Client: The target is D,D-heptose 1,7-bisphosphate phosphatase, or possibly one domain of it: MLYIFDLDDTLISSYMRNPGRVYDEWHVLPRRRERLAELLQEGHTIGIATNQAGVAFGHVTEVQVEAKIAAALLALGLPEDTPYEACYGHERGRLKEYRGKPRIICRKPSGHMIRELMARFPQATATGVVYVGDRPEDQAAAEDAGVQFRWAEDFFAEPMTLDAG

My starting design is a 72-residue minibinder: MPNFSPEARERLRRLRERVEARRREAIARGERVRENSRLPTSDDIMDLFRVARENGEPPEIHSAADIVALLR

Co-folded model of the target and the binder:
């Protein structure tokens, strides 16, 4: 199967919860590394779909987001070439170039990023894809893409299974 | 530091030097680098992936801070 995950508060802690709100202050959440390793060992594919509106608000650059995602992949024990989609646009952002189309079309609750990840895997059908997230916009993005949705709290609390899904 | 091969140690040493040079340049420009615990570039992190893979031992990395400490 293809498992697609939100990043912040799904796999890693949000920097917004830390004193000073330093962008590069985050850690892997409990059970995430072990669960992801089991999925890979079972032959599943992993992808990431994340809203990164800090770019639109001028808090960070796209280069800094790329570095954060690479660092997160390393800390999560994921392959360096793990596919991901990051959306930098926000209609209420400070930076004009990130406030409008086409920059905002990828932002969850749109299923755009999920569809882009599915397109990279010719054998991925809607029944073979699961989106895991922690916010209502994650659930809405899965619905818009026509794929299964799982809450991160439930997904990472479950024992692993070997069913073909 | 894990038991890296001599080749992996040399690659890590060069990577650390490159990261430190970037930090010194940022400080010279008046940027607050130290308190922000800044990550290196995605390319630097990809090089760290390669160092770890060539050595055959997975790094014990759980946070951004662990990566920064490894490259200091």

Where does it sit?

Consultant: The binder's second helix and nearby residues cover a target helix bearing A67, A70, A71, L74 and A75, with E80 just beyond. Binder loops and the start of its third helix also meet the target's D24 to V28 stretch. Every structure and binding verdict here comes from computation, not experiment. Each variant is compared with the reference, the best design so far, which changes only when a variant beats it.

Client: What does the variant with I45L, F49L and E60L do to binding?

Consultant: It reduces predicted binding, and no reliable pose emerges. In the reference, I45 rests on target A67, A70 and A71, F49 covers L73, L74 and E80, and E60 has no stable contact. The leucines may fit those surfaces less well, but the three mutations can't be separated.

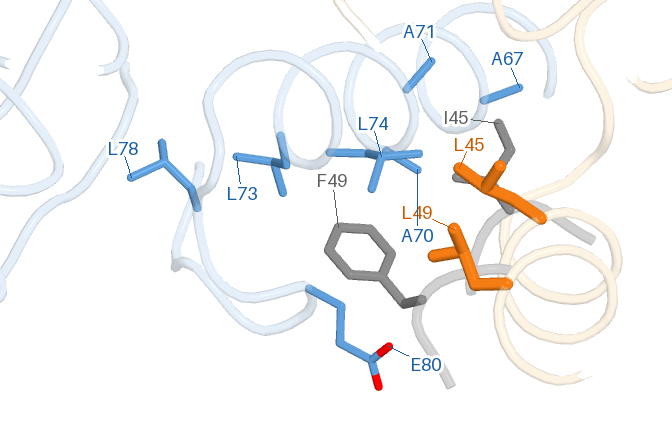
I45L and F49L near target A67, A70, A71, L73, L74 and E80, with old side chains gray, new ones orange and target residues blue. The close-ups each come from a single predicted structure, whose polar contacts are dashed; a bond that most other predictions lack is treated as absent in the text.

Client: What is the expected outcome of I61T?

Consultant: Likely severely impaired, with no dependable pose. I61 packs against target L74 and A75, and a smaller, polar threonine probably covers that hydrophobic patch poorly.

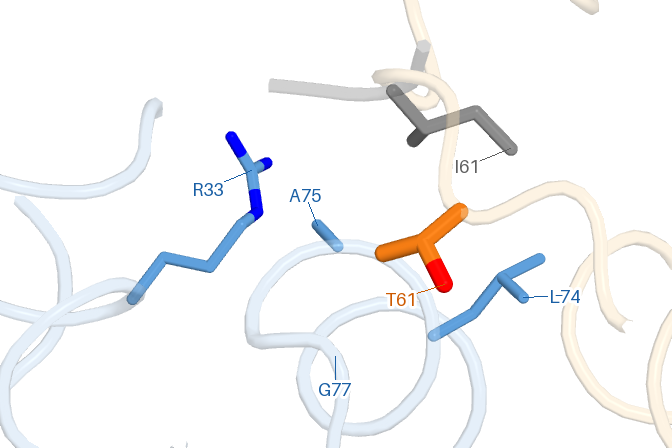
I61T laid onto the reference pose, near target R33, L74 and A75.

Client: Does H62Y improve affinity?

Consultant: No, predicted affinity drops sharply and the binder's placement becomes uncertain. H62 pairs its backbone with target V28, and both touches and hydrogen-bonds to R33. The larger tyrosine may disturb that arrangement.

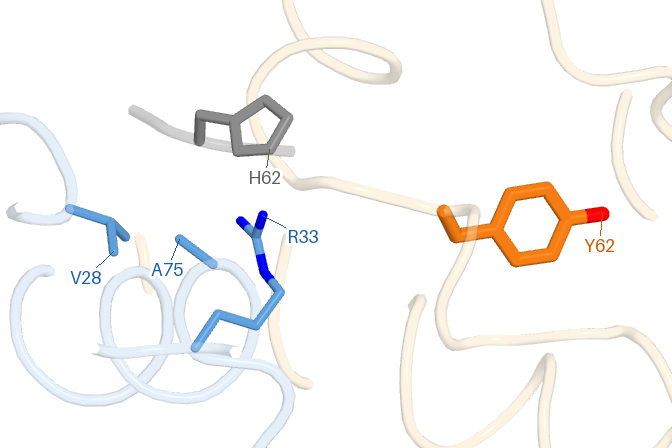
H62Y laid onto the reference pose, beside target V28 and R33.

Client: Is combining I45Y, F49Y and I61V favourable or unfavourable?

Consultant: Strongly unfavourable in the prediction, which settles on no pose. All three original residues pack on the target's helix. Added bulk at 45, a hydroxyl at 49 or lost reach at 61 could each matter, and this variant can't say which.

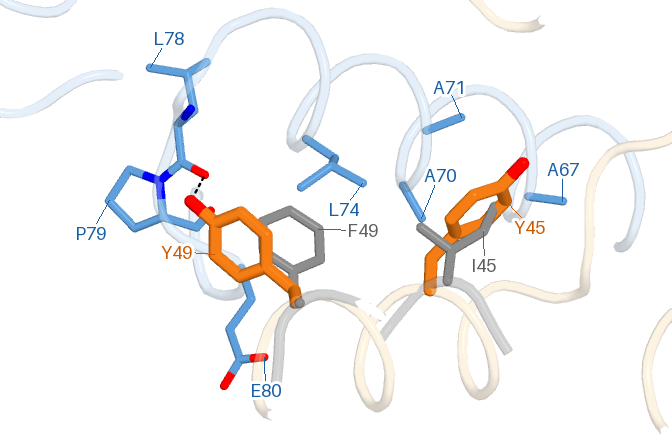
I45Y and F49Y near target A67, A70, A71, L74 and E80.

Client: In the model, does D47E tighten or loosen the complex?

Consultant: It tightens the modelled complex and becomes the reference. Neither residue holds a steady contact with the target, so the interface offers no explanation. Glutamate generally suits helices better than aspartate, and might stabilise the binder's second helix.

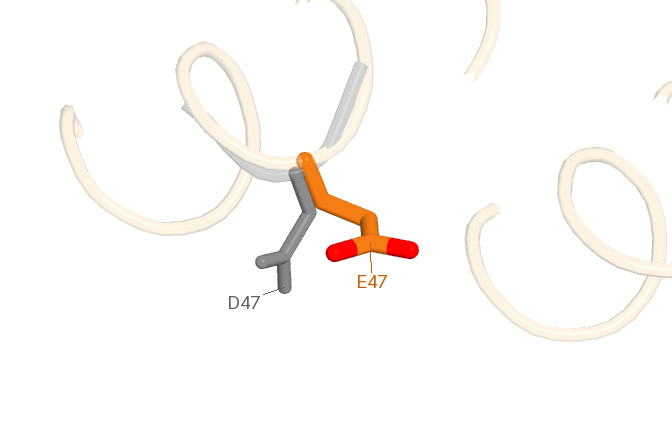
D47E, with no target residue close enough to draw.

Client: So if I introduce S63A, does binding go down?

Consultant: Yes, predicted binding falls steeply, leaving no trustworthy pose. S63 lies against target H27, just before the binder's third helix. Serine often caps a helix through its hydroxyl, a role alanine couldn't fill.

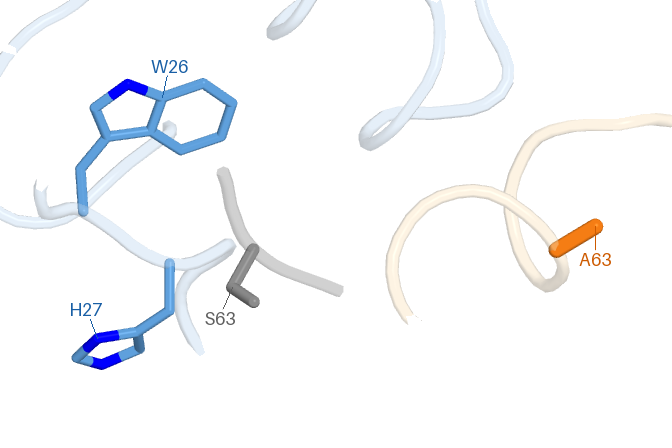
S63A laid onto the reference pose, beside target W26 and H27.

Client: Summarise the binding consequence of M46D.

Consultant: Reduced binding is predicted. M46 packs against target A70 and E80, whereas aspartate only grazes them. It is shorter, and its negative charge probably sits badly near E80.

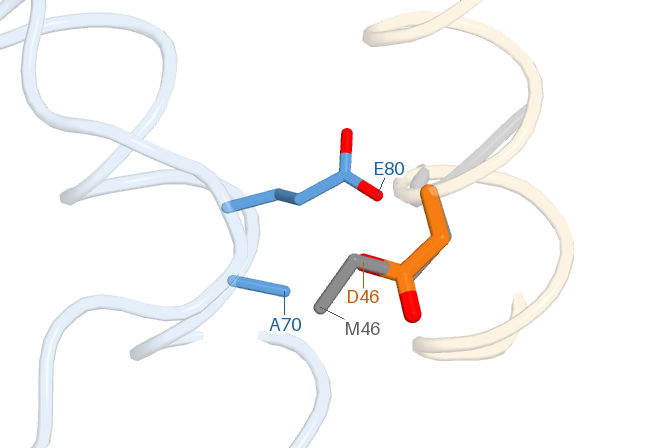
M46D beside target A70 and E80.

Client: How should I45Y alone compare with the reference?

Consultant: Likely much impaired, without a convincing pose. Isoleucine nestles against target A67, A70 and A71. Such small side chains let the helices approach closely, probably leaving no room for tyrosine. This mutation could suffice to explain the loss in the earlier triple containing it.

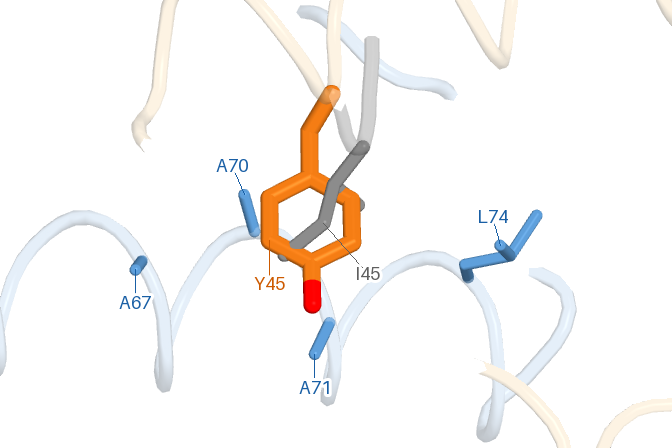
I45Y facing target A67, A70, A71 and L74.

Client: Do S42A, M46R and F49Y together improve affinity?

Consultant: Yes, predicted affinity improves, and all three enter the reference. A42 keeps serine's contact with target E66, while R46 loses A70 and only brushes E80. Y49 gives up L73 but adds L78 and hydrogen-bonds to the backbone of L78 and E80. Binder R50 now touches E80, as R53 loses its salt bridge there. The new hydrogen bonds are a plausible cause, but no single mutation can take the credit.

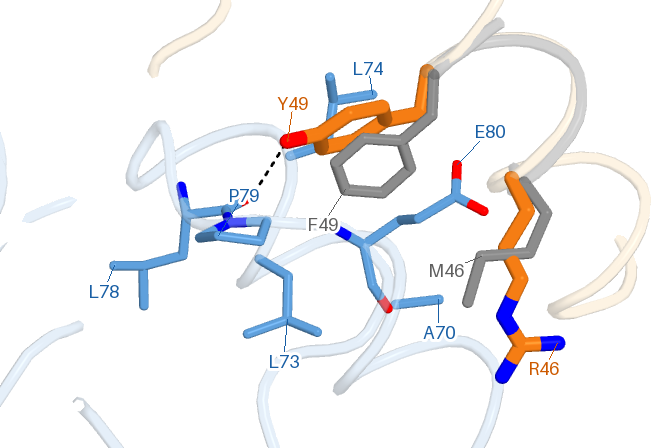
F49Y and M46R near target A70, L74, L78, P79 and E80.

Client: Is P58L favourable or unfavourable?

Consultant: Neither; it looks neutral in the prediction and isn't kept. Neither side chain at this loop position steadily touches the target. Y49 loses its hydrogen bond to target E80, apparently at little cost.

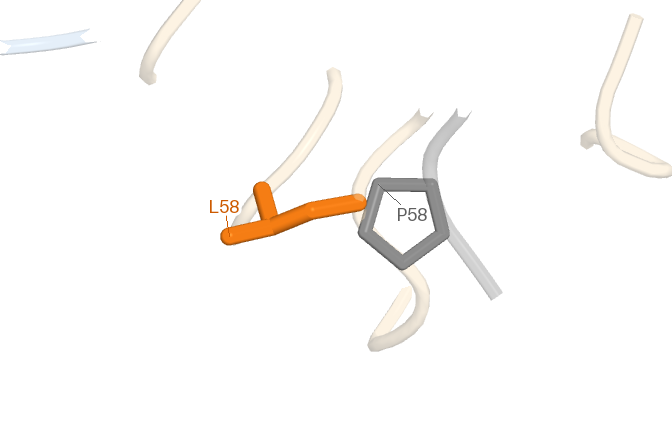
P58L, with no target residue near enough to show.

Client: Does A64N tighten or loosen the modelled complex?

Consultant: It loosens it. Asparagine keeps alanine's packing on target D24 and W26 and its backbone pairing with W26, even adding a hydrogen bond to D24's backbone. However, binder L39 loses its own hydrogen bond to D24 and its packing on A67 and A71. The larger side chain may displace that loop, costing more than it adds.

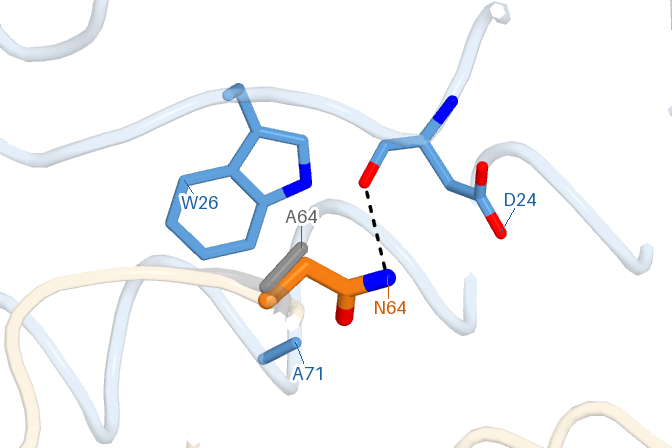
A64N among target D24, W26 and A71.

Client: If I introduce R38N, does binding go down?

Consultant: Yes, it is predicted to drop. R38 only skims target D24, and asparagine has no lasting contact. Neighbouring L39 again loses its hydrogen bond and its hold on A67 and A71, so residue 38 may help position the loop.

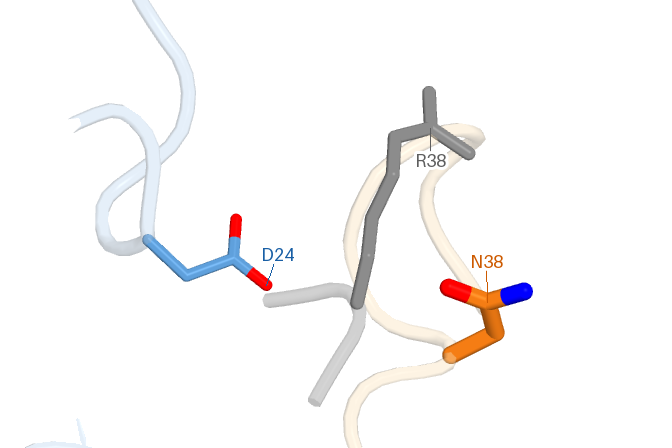
R38N near target D24.

Client: What is the consequence of A42Y?

Consultant: Greatly reduced predicted binding. Tyrosine keeps the contact with target E66 and adds A70, while binder R46 gains a salt bridge to E80 and R50 loses touch with it. These contacts don't explain so large a loss, though the ring may crowd a spot that accommodates serine or alanine.

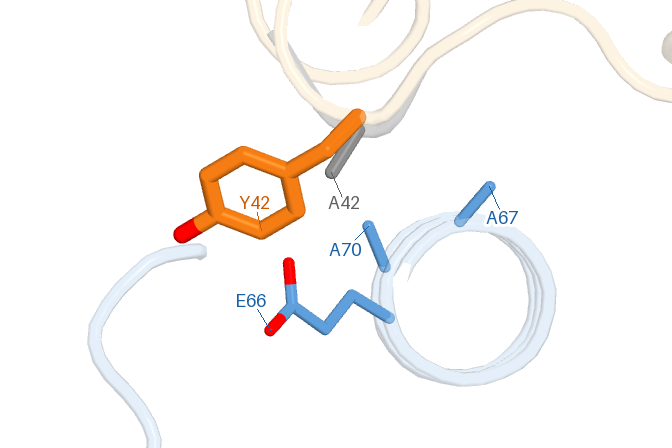
A42Y beside target E66, A67 and A70.

Client: What do you expect from I45F?

Consultant: Likely far weaker than the reference. Phenylalanine still touches target A70 and A71 but loses A67, and Y49's hydrogen bond to E80 disappears. Since tyrosine also fares badly here, the trouble is probably the ring's bulk and shape rather than a hydroxyl.

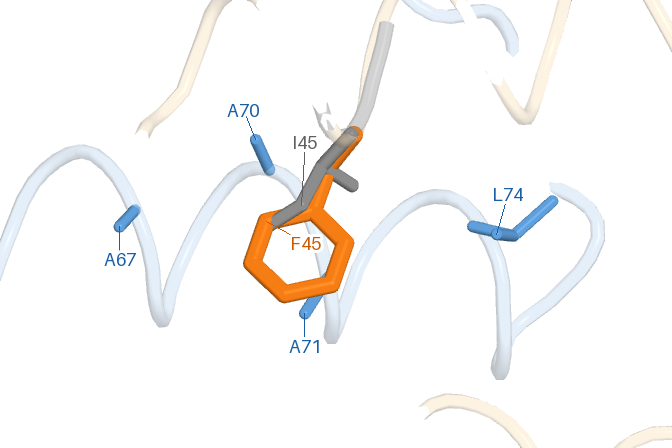
I45F against target A67, A70, A71 and L74.

Client: Does S63I improve affinity?

Consultant: No, computed affinity drops heavily, and no clear pose remains to replace serine's contact with target H27. With both a smaller and a larger nonpolar residue losing out, the hydroxyl looks important, perhaps as that helix cap.

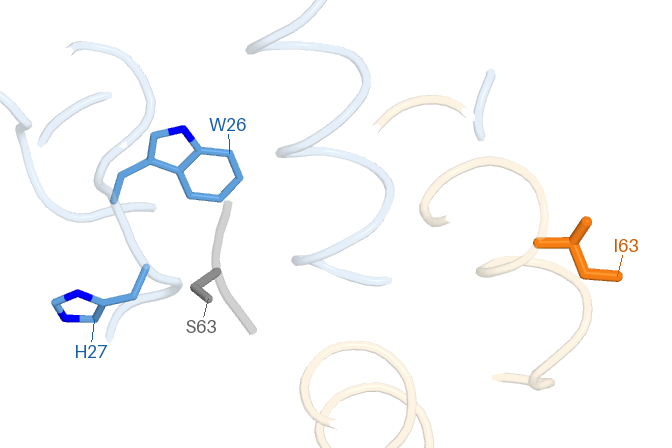
S63I laid onto the reference pose, next to target W26 and H27.

Client: Are R34K, I61L and I67V favourable as a set?

Consultant: They are predicted to be very unfavourable. L61 still packs on target L74 and A75 but lacks the backbone hydrogen bond I61 makes to R33 in the reference. V67 keeps A71 but no longer reaches L74. K34 grazes target T61 and Q64, where arginine had no stable contact. Binder N36 picks up target Y23, and Y49 loses its bond to E80. A poorer fit around L74 is plausible, though the mutations aren't separated.

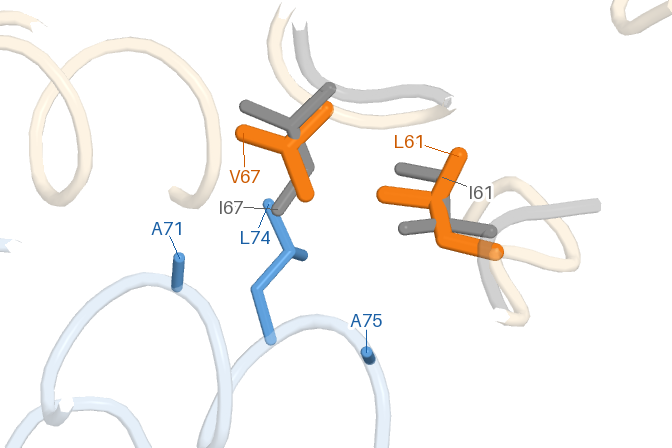
I61L and I67V near target A71, L74 and A75.

Client: Does Y49H tighten or loosen the complex?

Consultant: It tightens the modelled complex and becomes the reference. Histidine keeps the packing on target L74 and E80 and the hydrogen bond to L78's backbone, while shedding the packing on L78 and P79 and the bond to E80. Elsewhere, binder R38 gains contact with target V22. A compact polar ring may suit this edge of the hydrophobic patch better.

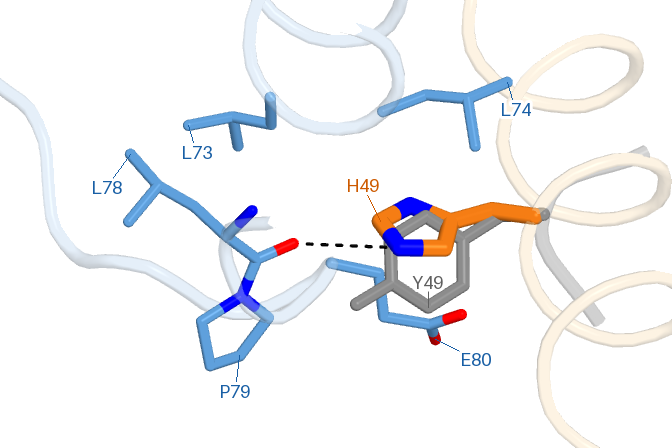
Y49H near target L74, L78, P79 and E80.

Client: If I introduce R38K, does binding go down?

Consultant: No, predicted binding holds steady, and the reference stays. Lysine loses the contact with target V22 but keeps the backbone hydrogen bond to D24. Given asparagine's result, a long, positive side chain near that aspartate may be what counts.

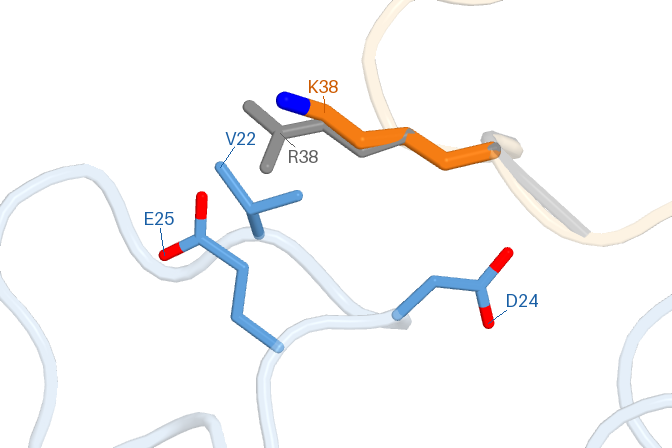
R38K near target V22, D24 and E25.

Client: Which design comes out best overall?

Consultant: The one carrying S42A, M46R, D47E and F49H relative to the start: MPNFSPEARERLRRLRERVEARRREAIARGERVRENSRLPTADDIRELHRVARENGEPPEIHSAADIVALLR

It is predicted to bind far better than the starting design, with a confidently modelled interface.

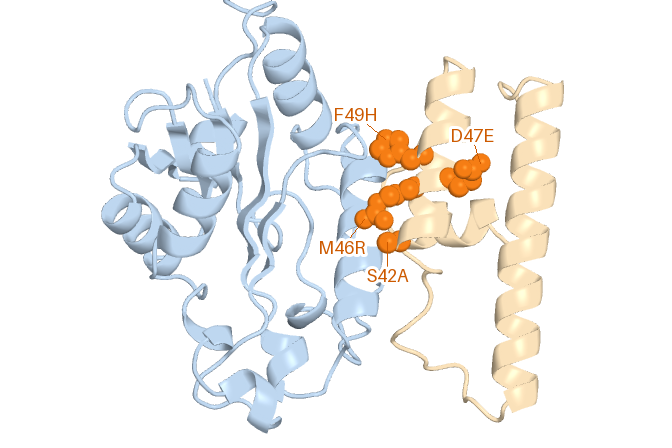
The final complex, with the target pale blue, the binder pale orange and side chains that differ from the start as orange spheres.

Client: What does this target want from a binder?

Consultant: The predictions favour nonring hydrophobic side chains on its alanine-rich helix: binder L39 and I45 over target A67 and A71, and L48, I61 and I67 around L74. They favour a small residue at 42, and histidine at 49, where it can hydrogen-bond to the target backbone. Near target E80 they lean towards positive charge, with binder R50 and R53 forming salt bridges in the final model. Along the target's D24 to V28 stretch, they favour arginine or lysine at 38, H62, S63 and A64, preserving the backbone hydrogen bonds. Away from the interface, they prefer glutamate at 47.

They argue against aromatic rings at 42 and 45, aspartate at 46, threonine at 61, tyrosine at 62, losing the hydroxyl at 63, and any mutation that pulls L39 off the target, even one that adds a contact of its own.